# Substitutions in an antibody Fv modelled against a gammaproteobacterial pyrophosphatase

The target was a pyrophosphatase from Gammaproteobacteria, possibly a single domain of it: MNTNEFIEAIKIVVRDAAIEDSISLLESPPGRNPSKTTLDLTTFYNRQANDDKEMINKIIESAVDEAIFGLLCVLDGVRAIENEDDKGTLDLYFTKSKSVHLNKDRNLHDIYN

The starting binder was an antibody Fv, with a heavy (HC) and a light (LC) chain: VH: EVQLQQSGPELVKPGASVKMSCKASGYTFTRRIMHWVKQKPGQGLEWIGYINPSSGNTKYNEKFKGKATLTSDKSSSTAYMELSSLTSEDSAVYYCARGVYMAYWGQGTLVTVSA VL: DIVMTQSPATLSVTPGDRVSLSCRASQSVGNDLHWYRQKSHESPRLLIKYVNYLQSGIPSRFSGSGSGSDFTLSINSVEPEDVGVYYCQNNVNLLATFGSGTKLEIK

Backbone model:
């Protein structure tokens, strides 16, 4: 798995799945006895007009993108998670019969965008 | 509401090619992968592959490499599948289906290769 | 390659019966397992995603269970409208694989 294939997988398995799951939860919560908070969100969503539901869906898409992009920026070393000048490094490897350094070029966030 | 409208039935000769379409509406076309699925008469479902419309990237079932070609057009929100070198084994209904877990399906396109 | 084996191939039941449909993967798929029903002359319809999450609009008589490589779809009281072919499906390594199918018949 190379870096581009990894980001393609993240977009499908993480980004698009999170968006689809979030909307599905709002449409119909799982389980027999959802929490009050879940029921409140579902009730709110389902009483909206279709145009307003589409706007909510776009907000969900944007929030998911921002979270994933931020994580990739951290892995690339372009967003700090330490306050010190002497910071650690994060290295991401895909290891099978051989090992691929996925963030070697520090461009995961660029490929995602 | 999400809709996937597929092109009409095709009657084609062996050795020819056919290109069918799946027009999407009711969602952001580039934010979901599109799968293609084959079903021969009286038989089960067989996955062909997917396309990611945002990148044009594809993944194929090994069985369909060289047989199927998946493309898409962002401006018309339409996914396409082309089948080449048709044989009687390619006579089937072909579905498009949207998303990681295929929550929305087109109505299917019947392809009949020679009578 | 993952092989999805469904059993039984055909199941004939009386309305009101409790039924269980089996799906076995040749290797672990975790919870990446979804169930579809296809009625005669119709497109498949998603019933359950991620093993046990009902899709919007699916009756509560449907449920799913299992993990890893062994999964079950249950209908706690079969209705005549439940006739059709049931497929399990997974997306391990971004490769979708359908099971062989179980045909549910009434009587």
């Amino acid at each position: 798995m190379n870096t581009n294939e990894f980001i393609e997988a993240i977009k499908i398995v993480v980004r698009d799945a999170a968006i689809e799951d979030s909307i599905s939860l709002l449409e119909s919560p799982p389980g027999r006895n959802p929490s009050k908070t879940t029921l409140d969100l579902t009730t709110f969503y389902n009483r909206q007009a279709n145009d307003d539901k589409e706007m909510i869906n776009k907000i969900i898409e944007s929030a998911v993108d921002e979270a994933i992009f931020g994580l990739l920026c951290v892995l690339d070393g372009v967003r700090a998670i330490e306050n010190e000048d002497d910071k650690g490094t994060l290295d991401l490897y895909f290891t099978k019969s051989k090992s691929v350094h996925l963030n070697k070029d520090r461009n995961l966030h660029d490929i995602y965008n | 509401e999400v809709q996937l409208q597929q092109s009409g039935p095709e009657l084609v000769k062996p050795g020819a090619s056919v290109k069918m379409s799946c027009k999407a509406s009711g969602y952001t076309f580039t934010r979901r992968i599109m799968h293609w699925v084959k079903q021969k008469p009286g038989q089960g479902l067989e996955w062909i592959g997917y396309i990611n419309p945002s990148s044009g990237n594809t993944k194929y079932n090994e069985k369909f490499k060289g047989k199927a070609t998946l493309t898409s057009d962002k401006s018309s929100s339409t996914a396409y599948m082309e089948l080449s070198s048709l044989t009687s084994e390619d006579s089937a209904v072909y579905y498009c289906a949207r998303g990681v877990y295929m929550a929305y399906w087109g109505q299917g396109t019947l392809v009949t290769v020679s009578a | 390659d993952i092989v999805m084996t469904q059993s039984p191939a055909t199941l004939s039941v009386t309305p009101g019966d409790r039924v269980s449909l089996s799906c076995r993967a040749s290797q672990s798929v975790g919870n990446d397992l979804h169930w579809y029903r296809q009625k005669s002359h119709e497109s498949p319809r998603l019933l359950i995603k991620y093993v046990n999450y009902l899709q919007s609009g699916i009756p509560s008589r449907f449920s799913g269970s299992g993990s890893g490589s062994d999964f079950t779809l249950s209908i706690n009281s079969v209705e005549p409208e439940d006739v059709g072919v049931y497929y399990c499906q997974n997306n391990v390594n971004l490769l979708a694989t359908f099971g062989s199918g179980t045909k549910l018949e009434i009587k």

Residues were numbered sequentially along each chain, and those without an HC or LC label belong to the target. All structures and binding outcomes were computed, and none was measured.

The site was largely helical and acidic, with a hydrophobic patch around I12 and V13 and positive charge at K11 and R15. In the starting model, HC I33, HC Y50 and LC L94 covered I12, while HC R31 formed salt bridges with E61 and D65, and HC R98 with E20. Each trial modified the best design so far, termed the reference, and was compared with it.

## Trial 1: HC R31Q

HC R31Q ranked lower than the reference. In CDR-H1, the arginine had packed against E61, hydrogen-bonded to its backbone and paired with both E61 and D65, despite the like charge of R15 nearby. The glutamine variant could not be placed reliably. Losing the salt bridges probably cost more than relieving the repulsion gained.

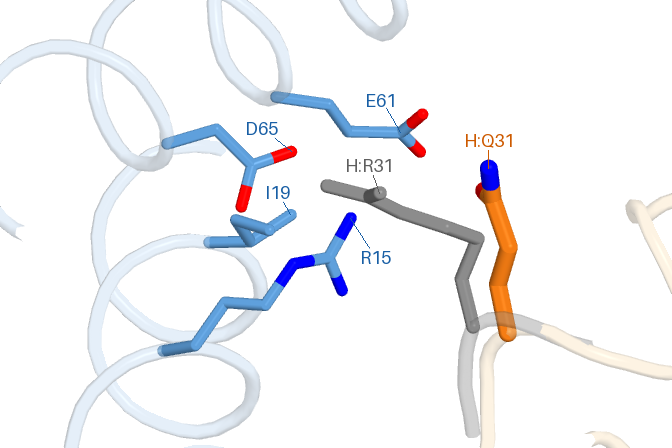
HC R31Q near R15, E61 and D65, with the old side chain in gray, the new one in orange and target residues in blue. In every panel, a dashed line is a polar contact in that particular model; the discussion ignores those that don't recur across predictions.

## Trial 2: HC S54K

The calculation strongly disfavored HC S54K. This CDR-H2 serine had only grazed R15, and with lysine the binding mode became uncertain. A plausible cause was repulsion between the added positive charge and R15.

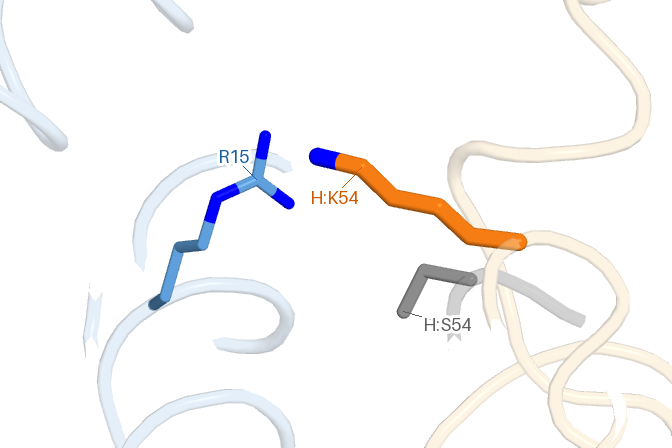
HC S54K beside R15.

## Trial 3: LC L94Q

LC L94Q came out far behind in the prediction. The CDR-L3 leucine had rested against A9, I12 and V13, whereas glutamine yielded no dependable complex. A polar amide was presumably a poor cover for this nonpolar patch.

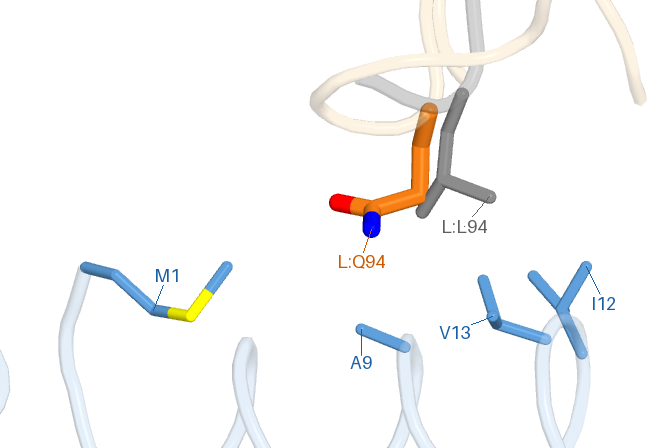
LC L94Q with A9, I12 and V13.

## Trial 4: HC R98H and HC V100Q

Together, HC R98H and HC V100Q underperformed badly in silico. Within CDR-H3, the arginine had paired with E20 and the valine had lain against D16 and A17. No convincing arrangement replaced these contacts. Histidine is shorter and mostly neutral, and glutamine is more polar than valine, so either could have been responsible.

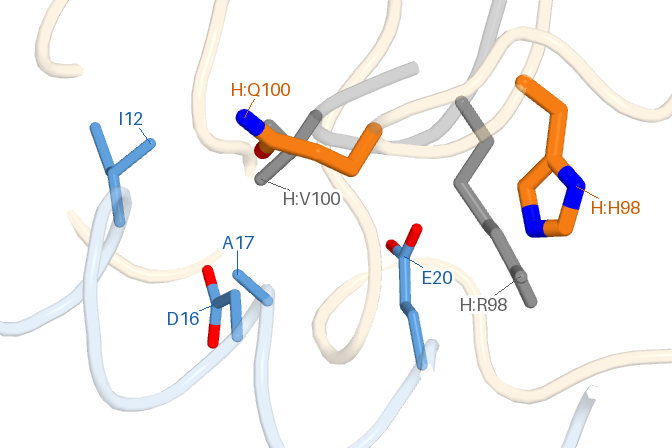
HC R98H and HC V100Q near D16, A17 and E20.

## Trial 5: HC R31I and HC N57S

The variant with HC R31I and HC N57S was far inferior by the score, and its position on the target was unresolved. Isoleucine could not reproduce the salt bridges to E61 and D65, while serine shortened a CDR-H2 side chain that had packed against E8. Their separate costs remained unknown.

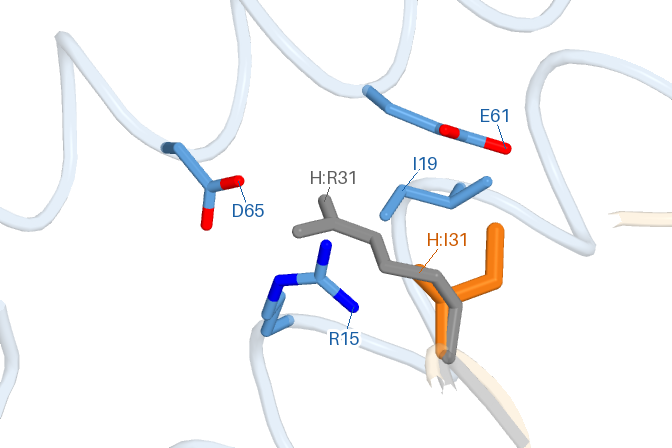
HC R31I facing R15, E61 and D65.

## Trial 6: HC R32K and LC Y50V

Combining HC R32K with LC Y50V ranked the design much lower. The CDR-H1 arginine had lightly touched D16, I19, E20, I23 and E61, and the CDR-L2 tyrosine had brushed A17 and D21. Such marginal contacts did not explain why the variant lacked a well-defined complex.

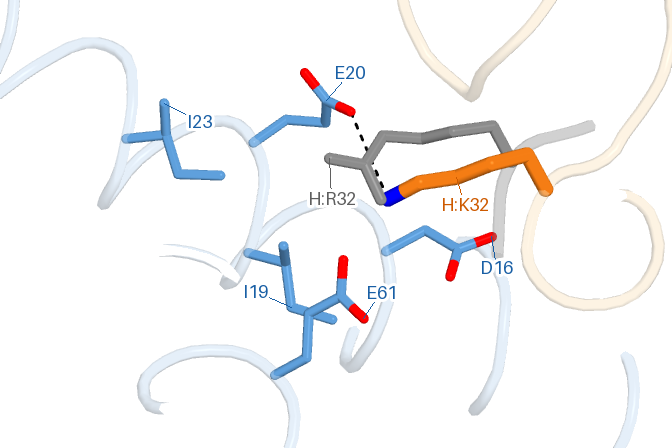
HC R32K among D16, I19, E20 and E61.

## Trial 7: HC R98K and HC G99A

HC R98K with HC G99A ranked about level with the reference, which was retained. Lysine preserved the salt bridge to E20, and alanine packed against that glutamate where glycine had scarcely reached it. HC T28 gained a hydrogen bond to E61 and HC R32 met I19. However, HC R31 lost its salt bridge to E61, HC V100 left A17 and LC L94 left V13. The gains and losses apparently cancelled.

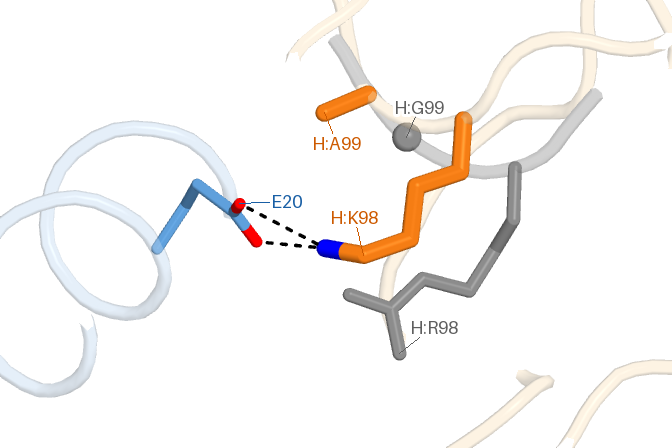
HC R98K and HC G99A beside E20.

## Trial 8: HC T28Y and LC Y53P

The pair HC T28Y and LC Y53P was heavily disfavored by the calculation and gave no trustworthy placement. The CDR-H1 threonine had been in slight contact with E61, and the CDR-L2 tyrosine had packed against P30. The bulky new ring may have crowded the interface, or proline may have distorted its loop.

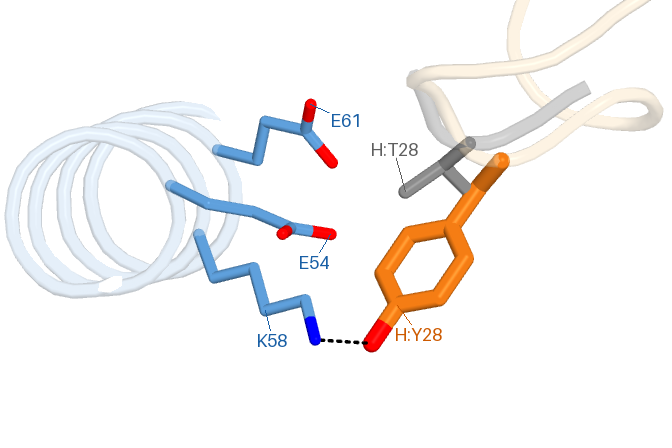
HC T28Y near E54, K58 and E61 of the target.

## Trial 9: HC R31K and LC S56L

With HC R31K and LC S56L, the design fell far behind in the prediction. Lysine kept the charge facing E61 and D65, although with fewer hydrogen-bond donors. Leucine replaced a CDR-L2 serine at the fringe of E27 and S28, a polar setting that might not suit it. The modelled complex was too uncertain to implicate either substitution.

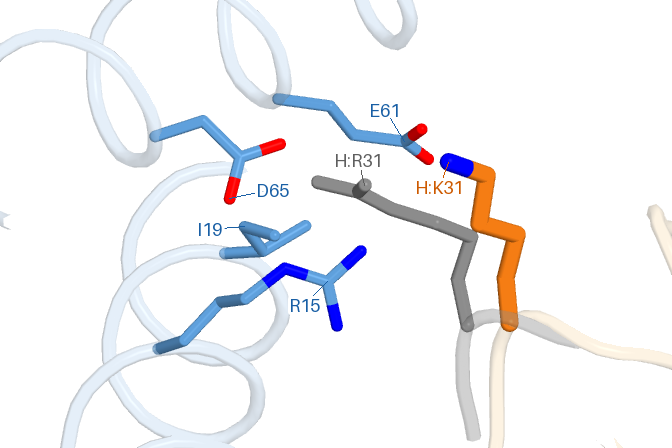
HC R31K with R15, E61 and D65.

## Trial 10: HC S55R and LC Y53F

HC S55R and LC Y53F jointly underperformed by a wide margin in silico, leaving the binding mode undetermined. The CDR-H2 serine had just reached E8. Arginine might have complemented that glutamate, but it also brought bulk and positive charge near K11. Phenylalanine retained the ring that had met P30, so the earlier contacts offered no clear explanation.

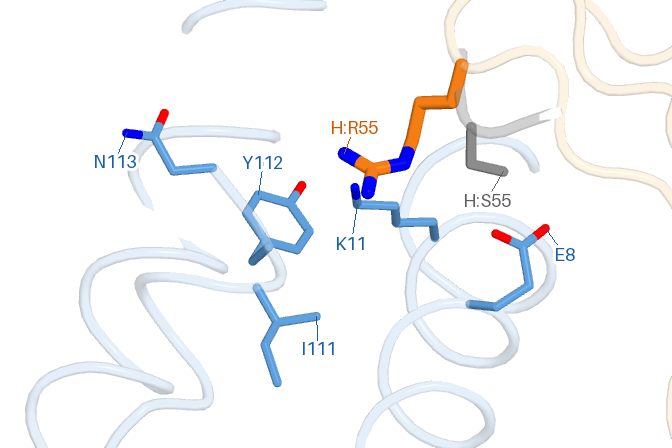
HC S55R near E8 and K11.

## Trial 11: HC R31L and HC Y50R

The combination of HC R31L and HC Y50R ranked far lower, with no reliable complex. Leucine removed the charge that had paired with E61 and D65, and arginine introduced a charge where a CDR-H2 aromatic ring had covered I12. Both appeared chemically mismatched, though neither was tested alone.

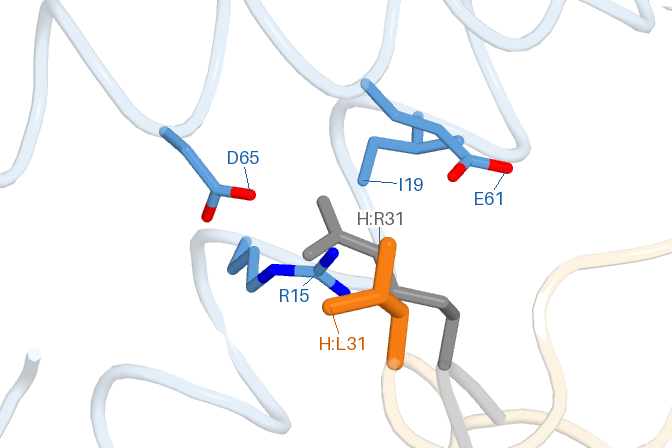
HC R31L opposite R15, E61 and D65.

## Trial 12: HC N52Y

HC N52Y came out ahead in the prediction and became the reference. The CDR-H2 asparagine had engaged only E8, through packing and a hydrogen bond. Tyrosine packed against both E8 and I12 and hydrogen-bonded to R15 and D16. HC Y101 gained contact with D21 but lost its hydrogen bond to the E20 backbone, and HC V100 left A17. The advantage probably arose from a ring that covered nonpolar surface while carrying its hydroxyl to polar partners farther along the helix.

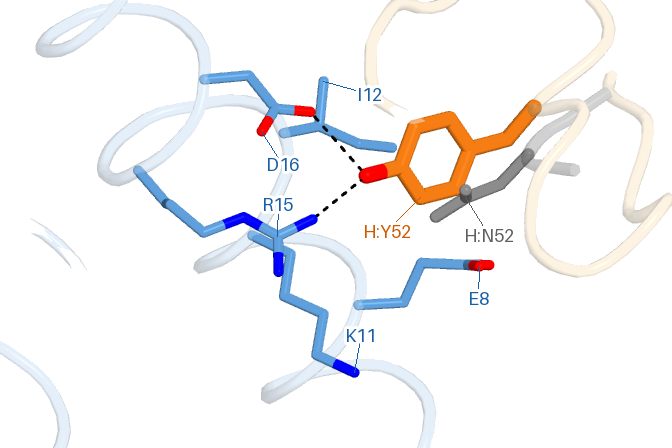
HC N52Y with E8, K11, I12, R15 and D16.

## Trial 13: HC Y52T and LC S56K

HC Y52T with LC S56K was inferior by the score, and neither was kept. Threonine hydrogen-bonded to E8 but gave up the tyrosine's packing and its bonds to R15 and D16. HC S55 and HC N57 also lost interactions with E8. In exchange, the lysine packed against S28, HC R32 paired with E61, and HC V100 settled against D16 and A17. Given the preceding trial, removal of the ring was the likelier cause.

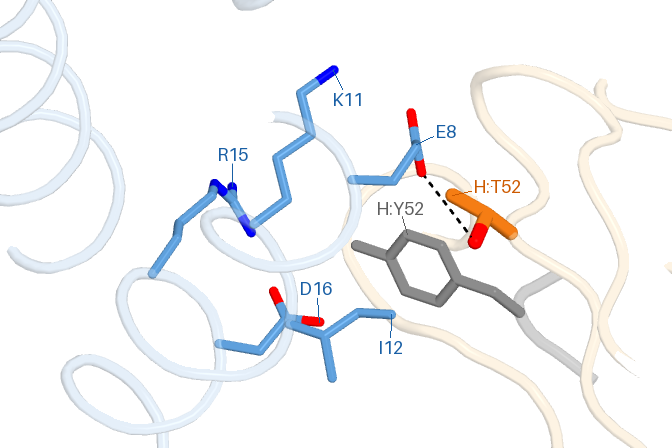
HC Y52T with E8, I12, R15 and D16.

## Trial 14: HC S54E and LC Q55Y

The design bearing HC S54E and LC Q55Y outperformed the reference in silico and replaced it. Where serine had made no persistent contact, glutamate packed against K11 and formed salt bridges with K11 and R15. This fitted the electrostatic reading of HC S54K. In CDR-L2, glutamine had only skimmed S24, whereas tyrosine packed against it and hydrogen-bonded to E20.

Elsewhere, HC R32 and the HC I33 backbone engaged D16, and HC V100 regained A17. HC Y52 lost its bond to D16, HC Y101 left D21 and LC L94 left V13. Both new side chains made complementary contacts, so neither could be credited alone.

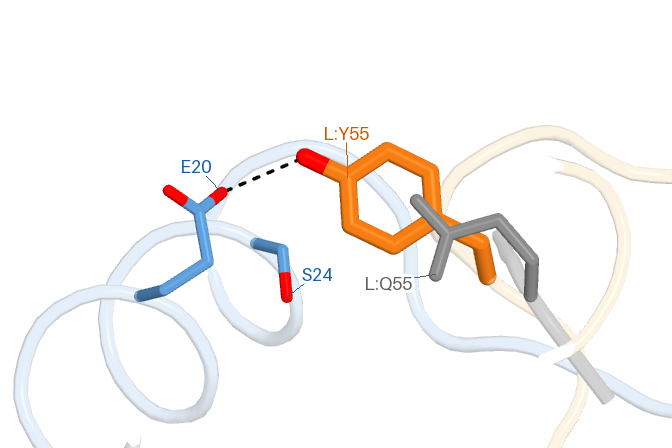
LC Q55Y beside E20 and S24.

## Trial 15: HC R31K and LC Y50H

The calculation favored HC R31K with LC Y50H, and both were carried forward. Lysine kept the salt bridge to D65 and packed against R15, without the close approach of like charges seen with arginine. The histidine made no lasting contact, where tyrosine had grazed A17. HC V100 gained packing and a backbone hydrogen bond with D16, and HC Y101 returned to D21, while HC A103 left E20. Because HC R31K had also appeared in the much lower-ranked trial 9, its value may have depended on the accompanying substitutions.

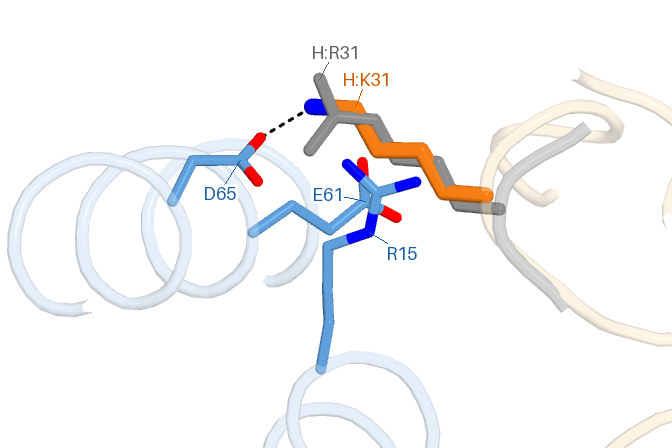
HC R31K near R15, E61 and D65.

## The final design

The best design overall combined HC R31K, HC N52Y, HC S54E, LC Y50H and LC Q55Y: VH: EVQLQQSGPELVKPGASVKMSCKASGYTFTKRIMHWVKQKPGQGLEWIGYIYPESGNTKYNEKFKGKATLTSDKSSSTAYMELSSLTSEDSAVYYCARGVYMAYWGQGTLVTVSA VL: DIVMTQSPATLSVTPGDRVSLSCRASQSVGNDLHWYRQKSHESPRLLIKHVNYLYSGIPSRFSGSGSGSDFTLSINSVEPEDVGVYYCQNNVNLLATFGSGTKLEIK

It ranked far higher than the starting Fv, and its interface was predicted with confidence.

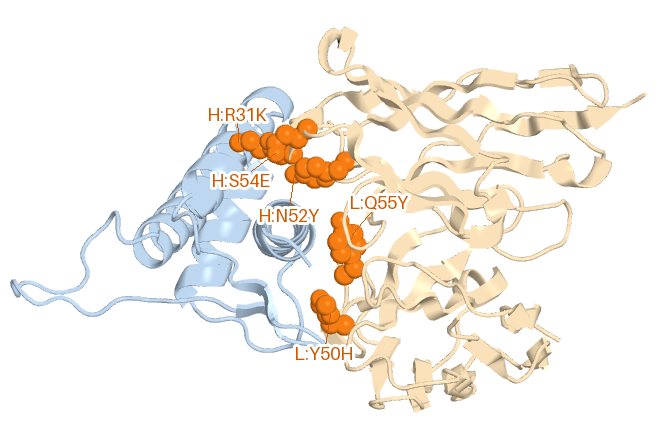
The final complex, with the target in pale blue, the binder in pale orange and the substituted side chains as orange spheres.

## What the predictions favored at this site

The predictions favored nonpolar cover of I12 and V13, supplied by HC I33, HC Y50 and LC L94, with HC V100 against D16 and A17. Tyrosine at HC 52, spanning E8 to R15, was the only substitution shown to help on its own. Charges were best matched locally, with positive side chains at HC 31 for D65, HC 32 for D16 and E20, and HC 98 for E20, but glutamate at HC 54 for K11 and R15. Tyrosine at LC 55, reaching E20 and S24, accompanied that glutamate.

The calculations argued against lysine at HC 54, glutamine at LC 94 and a neutral residue at HC 31. On the evidence of paired substitutions, they also discouraged shrinking HC Y52, placing a charge at HC 50 or making HC V100 polar.